# Designing a minibinder against a chorismate mutase domain

The target was a chorismate mutase domain-containing protein from Actinomycetota, and its sequence here may represent just one domain. The site combined a largely nonpolar loop with helical surfaces bearing both charged and hydrophobic side chains.

Target sequence: MTEAERQAKIQELRERVDEVDLELIRALSERAQIVQDLARIKFEAGVPIFDPKREEEILRRVVEQNPGPIYDSSMREIFELILHRIRDLEIQRGEFQR

The starting binder, a 72-residue minibinder with two helices: EEYSEDEIRLIAQRYEQYIQELRDLYDRLEREARNGGGSGEERERAEEMLERLERRLQAAEEDMREFLEAAQ

Structure prediction before any mutation:
């Protein structure tokens, strides 16, 4: 493989990463919207919005469904951060309080 | 529902994390309200938010207590 061929493959992979990052951003935004919709429904039904039992179920499933190459513990940490930041959003907007 | 000892520990940790997040937010907003020269409307909104956070804290602490008692 020549140096020029190597650089072209590197650039191609970088572009592929950029495309995947856009899909990740879209999926996270959709997830946040769904959680906001759930919070509204829970508020209207008078049930608690914070559900730590469900959060642990999510984290177990994420590890179970992890195809690699990301390690299970790393994937769990990523989703813990996702859960935390989406909770922060819901709390600070304050639209659905109980 | 039945939970293993490890599951009980992990769920309790999530309660503790959430409670701490609420306390940190409460403290930050209280400091900002004290230091801000906001209008009467802004001050009233801040007080409403602080009351909502107190209610969430009480509910979370009660939920955690009930979970731990039921999971013995």
């Amino acid at each position: 493989m020549t140096e020029a061929e190597r650089q072209a493959k590197i650039q191609e992979l970088r572009e592929r990463v950029d495309e995947v990052d856009l899909e990740l951003i879209r999926a996270l935004s959709e997830r946040a919207q769904i959680v906001q919709d759930l919070a509204r429904i829970k508020f209207e039904a008078g049930v608690p919005i914070f559900d730590p039992k469900r959060e642990e179920e999510i984290l177990r499933r994420v590890v179970e469904q992890n195809p690699g190459p990301i390690y299970d513990s790393s994937m769990r940490e990523i989703f813990e951060l996702i859960l935390h930041r989406i909770r922060d959003l819901e709390i600070q907007r304050g639209e659905f309080q109980r | 529902e039945e939970y293993s000892e490890d599951e009980i520990r992990l769920i309790a940790q999530r309660y503790e994390q959430y409670i701490q997040e609420l306390r940190d937010l409460y403290d930050r907003l209280e400091r900002e309200a004290r230091n801000g020269g906001g209008s009467g409307e802004e001050r009233e909104r801040a007080e409403e938010m602080l009351e909502r956070l107190e209610r969430r804290l009480q509910a979370a602490e009660e939920d955690m207590r009930e979970f731990l008692e039921a999971a013995q």

All structures and binding outcomes here came from computation, and none was measured experimentally. Each round was built on the best design so far, the current lead, and compared with it.

## The binder's first helix and nearby positions

Round 1 tried L10Y+I11S+R14W+R56H, and computed binding went down. It put large aromatics and a small serine into the first helix, and histidine into the second. Neither version could be placed reliably on the target, so contacts offered no explanation.

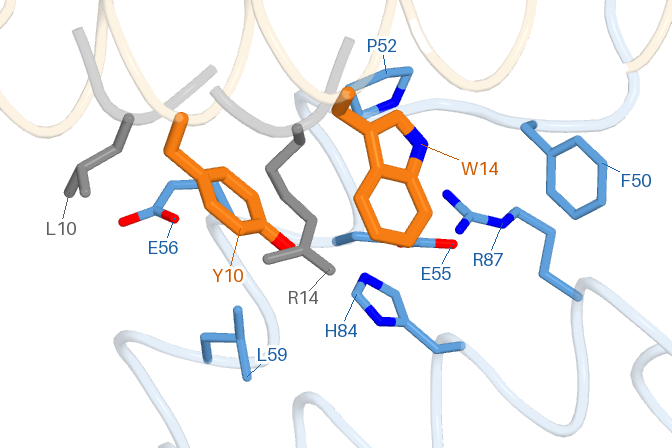
R14W and L10Y with target Phe50, Pro52, Glu55 and Glu56, showing old side chains in gray, new ones in orange and target residues in blue. These views use one predicted model apiece and draw its polar contacts as dashes; the discussion ignores those that don't recur across predictions.

In round 2, E7D+Y18F+E21T+R52F was predicted to be harmful. Among other changes, binder Tyr18 lost its hydroxyl and Arg52 its charge, but the binding geometry remained uncertain.

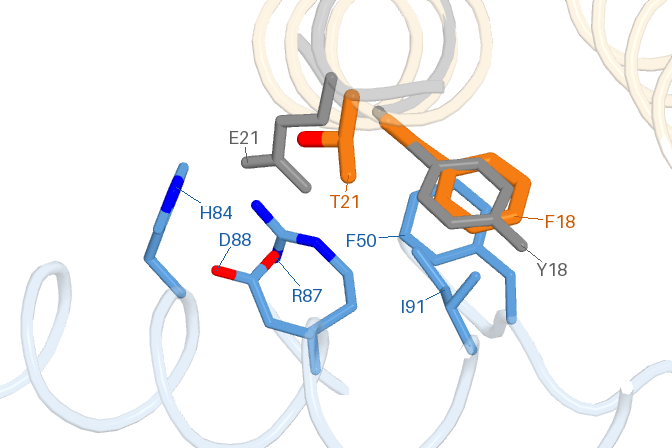
Y18F and E21T with target Phe50, Arg87, Asp88 and Ile91.

With I11W+Y18D+R52L+L53Y in round 3, predicted affinity fell. Each helix received a new aromatic while binder position 18 lost its ring. Again, there was no dependable complex to interpret.

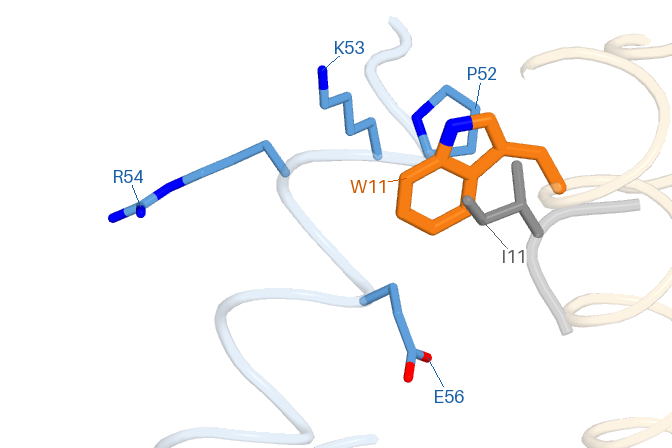
I11W with target Pro52, Lys53, Arg54 and Glu56.

Round 4 brought E7L+L10E+L22N, which was predicted to be damaging. An acid and a leucine traded places on the first helix, and another leucine became polar. The binder's placement stayed unresolved.

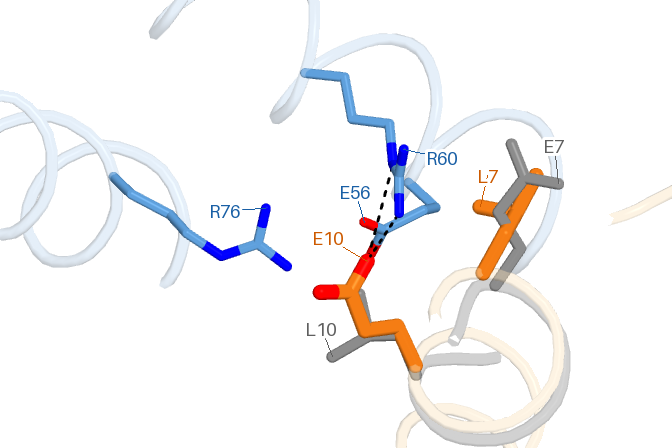
L10E and E7L with target Glu56, Arg60 and Arg76.

Y3W alone, in round 5, was predicted to be harmless. The larger ring in the binder's N-terminal loop did not settle its orientation and was not kept.

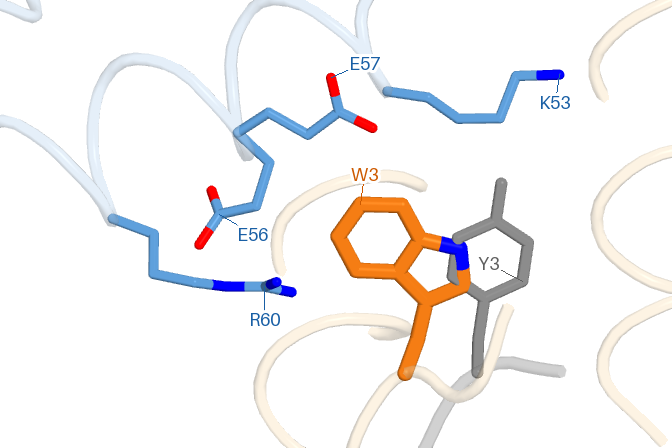
Y3W with target Lys53, Glu56, Glu57 and Arg60.

Round 6 isolated Y18D, and computed binding went down. Even without trustworthy contacts, this suggested that tyrosine suited this first-helix position better than a short acid. The starting design remained the current lead.

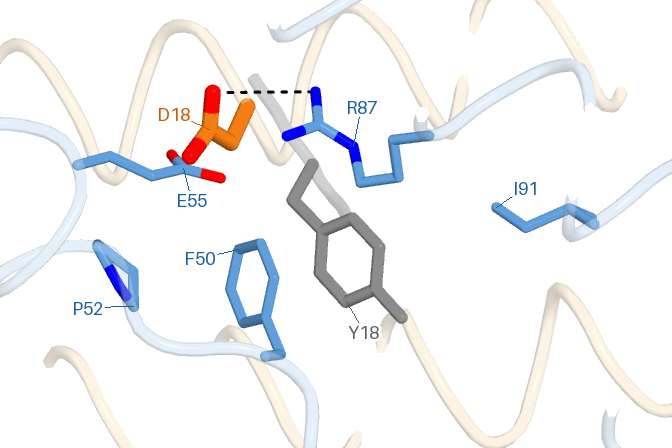
Y18D with target Phe50, Pro52, Glu55 and Arg87.

## The target's loop and neighboring phenylalanines

Round 7 combined Y3W+E21Q+E48N+R56Q, and predicted affinity rose, giving a new current lead with a credible binding geometry. On the binder's second helix, Gln56 hydrogen-bonded to the backbone of target Val47 and Ile49 and rested against Phe43, Ile49 and Phe96. A neutral amide can both donate and accept hydrogen bonds, which suits exposed backbone in greasy surroundings.

Binder Trp3 lay against target Glu56, Glu57 and Arg60. Binder Gln21 hydrogen-bonded to target Arg87 and Asp88 and touched Ile91, while binder Asn48 had no lasting partner. Gln56 was a plausible contributor, but the credit belonged to the whole set.

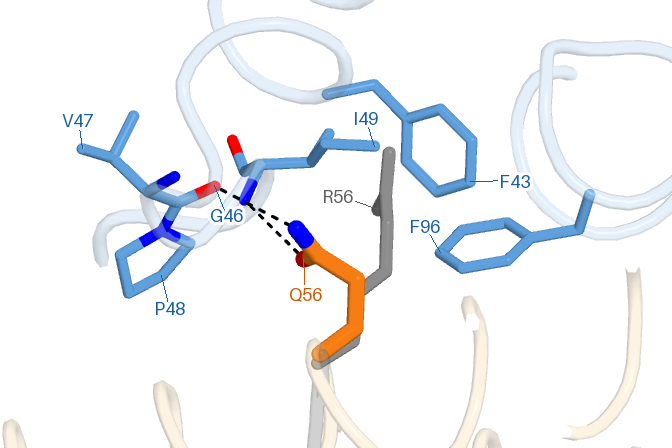
R56Q, with the old binder overlaid on the new pose, beside target Phe43, Val47, Ile49 and Phe96.

In round 8, A60L was predicted to be helpful and was kept. This second-helix alanine had only grazed target Pro48, and leucine brushed Phe50 and Pro52 as well. Elsewhere, binder Tyr18 gained packing against target Pro52 and Glu55, plus a hydrogen bond to Glu55. Binder Arg14 left target Phe50, and binder Gln21 lost its bond to target Asp88. The benefit may therefore have come from reseating the binder.

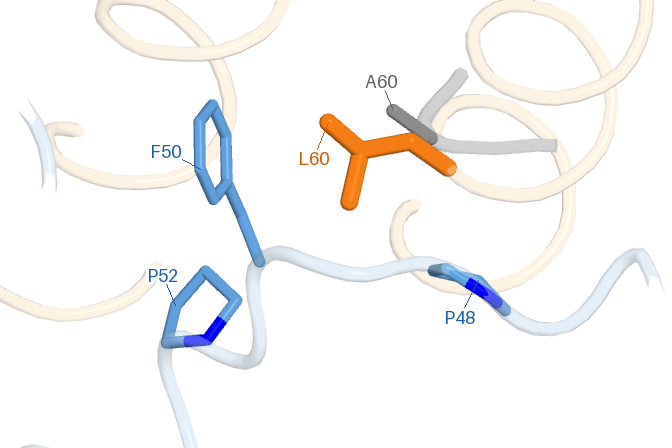
A60L with target Pro48, Phe50 and Pro52.

Round 9 tested Y15W+L25F+L53T, and computed binding went down. On the first helix, Trp15 added target Lys53 to the existing Pro52 contact, and binder Phe25 reached target Ile91 as well as Phe96. Binder Thr53 still met target Phe96, but offered that ring less nonpolar surface than leucine, one possible cost. Wider contact did not guarantee a better prediction.

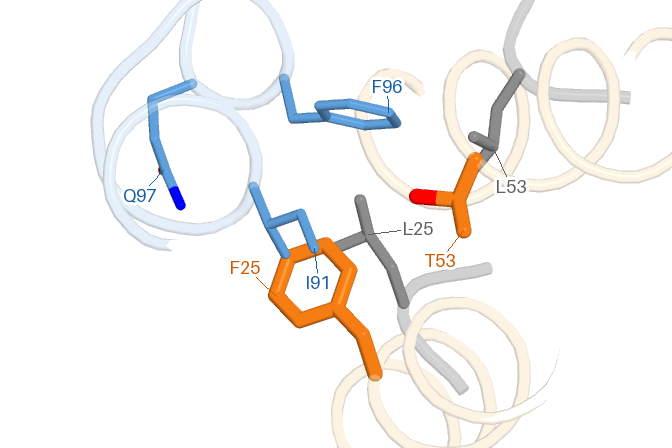
L25F and L53T with target Ile91, Phe96 and Gln97.

## The charged surfaces and the rim

After E1M+E5P+E44A in round 10, predicted affinity stayed about level. At the binder's tip, Met1 reached target Glu57 and Arg60, where glutamate had made no stable contact. Binder positions 5 and 44 remained unengaged, and the set was dropped.

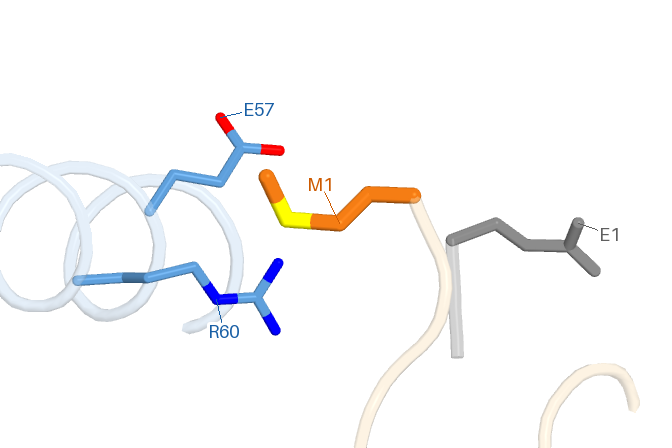
E1M with target Glu57 and Arg60.

R52V, in round 11, was predicted to be damaging. The second-helix valine kept contact with target Phe43 and added Phe96, while binder Leu60 settled onto target Phe50. However, binder Gln56 lost its packing against target Phe43 and Pro48. The long arginine may have helped keep that neighboring residue seated.

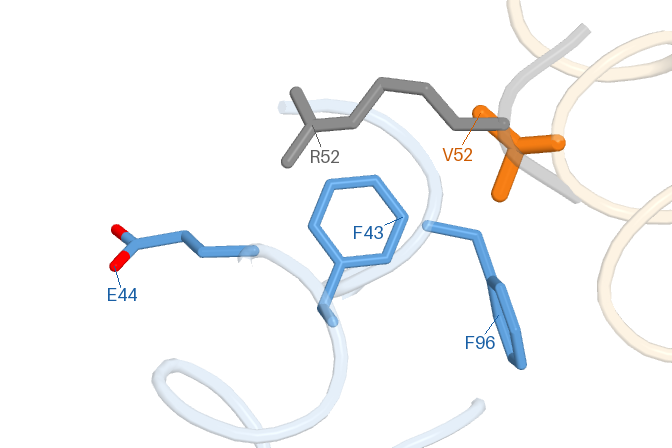
R52V with target Phe43, Glu44 and Phe96.

Round 12 introduced L10N, and computed binding went up. The first-helix leucine had merely skimmed target Arg76, whereas asparagine hydrogen-bonded to target Glu56. Binder Arg14 also gained packing against target Glu55. A small hydrogen-bond donor apparently suited this charged patch better than a hydrocarbon, and Asn10 joined the current lead.

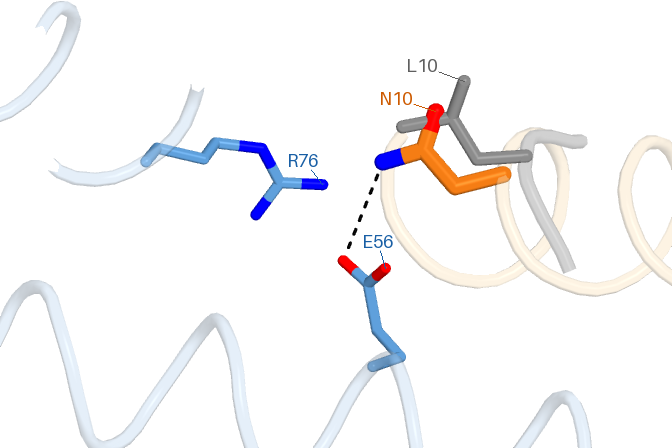
L10N with target Glu56 and Arg76.

In round 13, R55E was predicted to be tolerated, with no real gain. Neither side chain at this second-helix position engaged the target consistently, probably explaining why a charge reversal mattered so little. Arginine stayed.

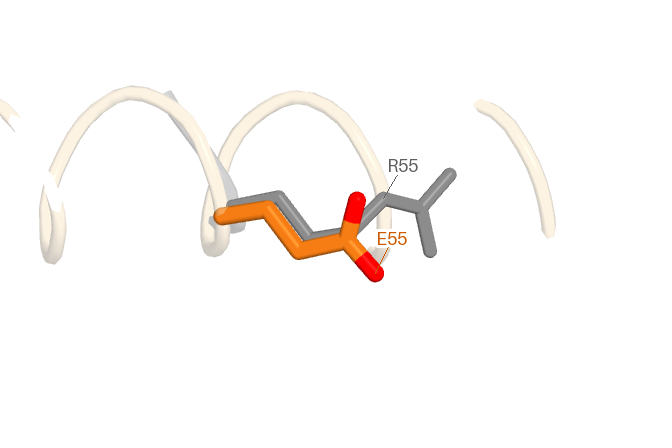
R55E, with no target residue near enough to draw.

## The hydrophobic face and its borders

Round 14 made E2Y+A59L+A71V, which was predicted to be advantageous, and all three were carried forward. On the second helix, Ala59 had contacted only target Pro48, while the longer leucine covered Gly46, Val47 and Pro48. Binder Leu25 also picked up target Ile91. Binder position 2 still only grazed target Arg60, and position 71 had no regular partner. Better coverage of the nonpolar loop was the likeliest explanation, although A59L was never tested alone.

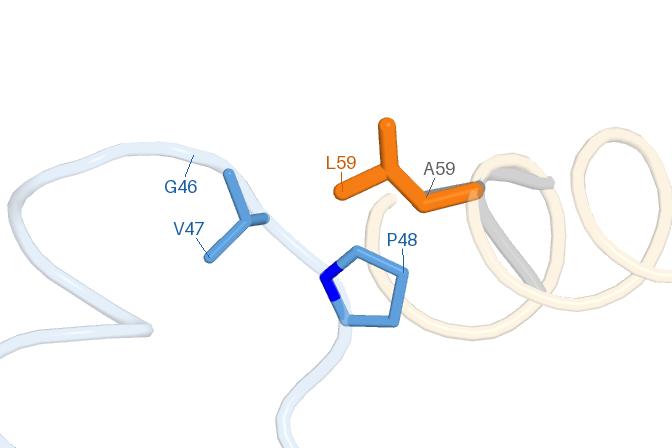
A59L with target Gly46, Val47 and Pro48.

With N10V+L22Q+L53F in round 15, predicted affinity fell sharply. Binder Val10 could not supply the hydrogen bond to target Glu56. Binder Gln22 kept target Phe50 but lost Phe96, which the bulkier binder Phe53 now scarcely reached. Binder Leu25 also came off target Ile91 and Phe96, and binder Arg14 stopped packing against target Glu56. Polar and hydrophobic contacts suffered together, so their costs could not be separated.

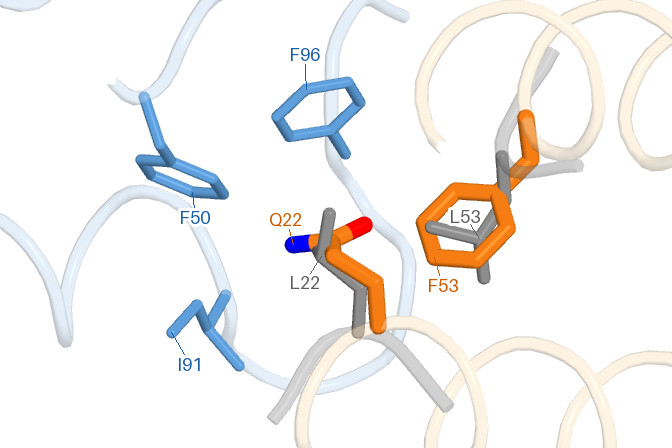
L22Q and L53F with target Phe50, Ile91 and Phe96.

Round 16 tried Y2Q+Q56P+L59F, and computed binding went down steeply. Binder Pro56 lost all of glutamine's packing and its hydrogen bonds to the target loop, and proline may also have distorted the helix. Binder Phe59 retained only target Pro48, and position 2 lost its faint contact with target Arg60. The effects reached the first helix, where Asn10 and Arg14 lost interactions with target Glu56, and binder Tyr18 lost packing against target Glu55.

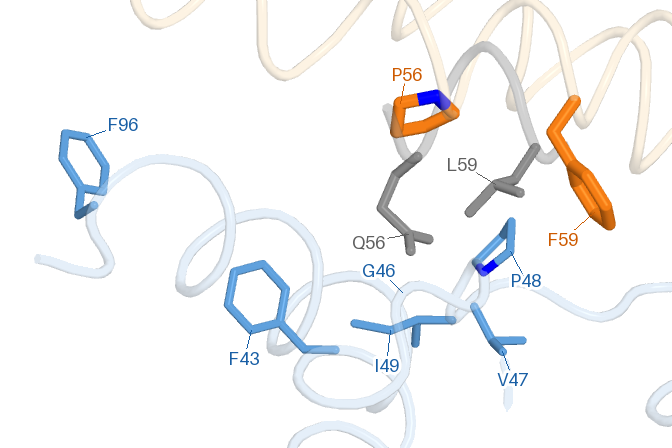
Q56P and L59F with target Phe43, Val47, Pro48 and Ile49.

L22F, alone in round 17, was predicted to be harmful. Like leucine, the first-helix phenylalanine contacted target Phe50 and Phe96, but binder Arg14 no longer lay against target Glu56. The ring found no new partner, and its bulk may have nudged the helix out of place.

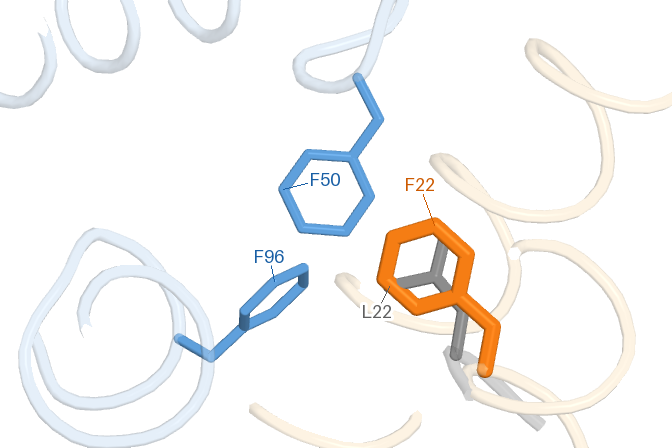
L22F with target Phe50 and Phe96.

Round 18 applied E1M+L53Q+D63N, and predicted affinity fell a long way. On the second helix, Asn63 removed an acid close to target Asp51 but gave up a salt bridge to target Lys53. Binder Gln53 set a polar amide against target Phe96, and binder Leu22 lost contact with that ring. Binder Arg14 and Gln56 also shed some packing, although Met1 gained target Glu57 and binder Leu60 gained target Phe50. Since E1M had been tolerated within an earlier set, the other two replacements were the stronger suspects.

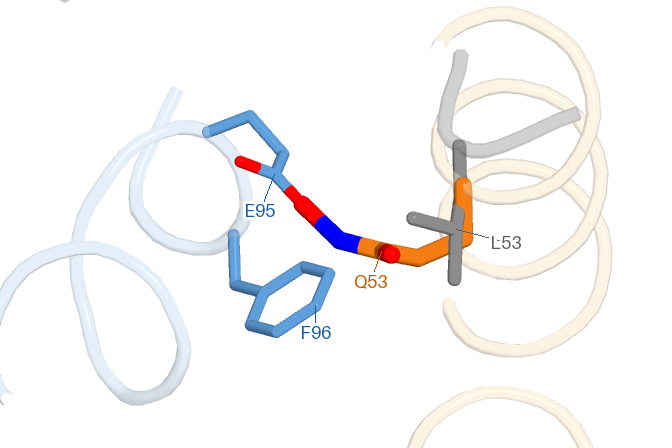
L53Q with target Glu95 and Phe96.

In round 19, I11N+Y18V+Q56H+L59H was predicted to be severely damaging, and the binder could no longer be placed reliably. Binder Ile11 had rested against target Pro52, Lys53 and Glu56. Binder Tyr18 had covered target Phe50 and Pro52 while hydrogen-bonding to Glu55 and Arg87, a double role valine cannot fill. The histidines replaced residues that had gripped the target loop. Disturbing both helices probably removed too much support, though no single cause was isolated.

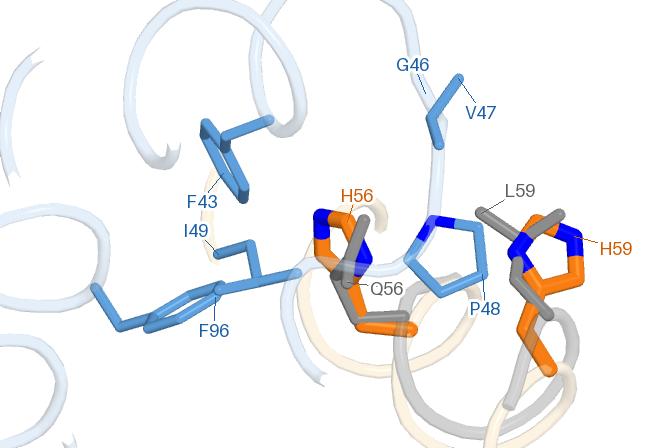
Q56H and L59H with target Phe43, Gly46, Val47, Pro48 and Ile49.

## The whole interface

The best design was the current lead from round 14, carrying E2Y+Y3W+L10N+E21Q+E48N+R56Q+A59L+A60L+A71V. Its computed binding was far above that of the start, and its interface was modelled with confidence.

Final sequence: EYWSEDEIRNIAQRYEQYIQQLRDLYDRLEREARNGGGSGEERERAENMLERLERQLQLLEEDMREFLEAVQ

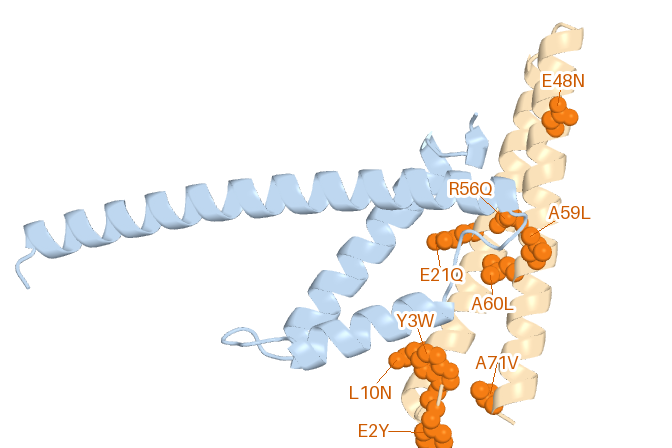
The final complex, with the target pale blue, the binder pale orange and side chains differing from the start as orange spheres.

At the target's loop, the predictions favored a binder with an amide, Gln56, bonding to the backbone, with Leu59 covering the loop and Leu60 alongside. Around target Phe96, they favored binder leucines at 22, 25 and 53. At the edge, binder Arg52 lay against target Phe43 and formed a salt bridge with Glu95.

Near target Pro52, the favored binder kept Ile11, Tyr15 and Tyr18, the last supplying both a ring and a hydroxyl. Charged surfaces were matched by binder Asn10 and Arg14 at the target's Glu55–Glu56 patch, binder Glu7 at target Arg60, and binder Asp63 at target Lys53, with binder Trp3 and Phe67 packing alongside.

The predictions argued directly against aspartate at binder position 18, phenylalanine at 22 and valine at 52. On the weaker evidence of combined replacements, they also discouraged polar side chains at 22 and 53, proline or histidine at 56, and removing the acid at 63.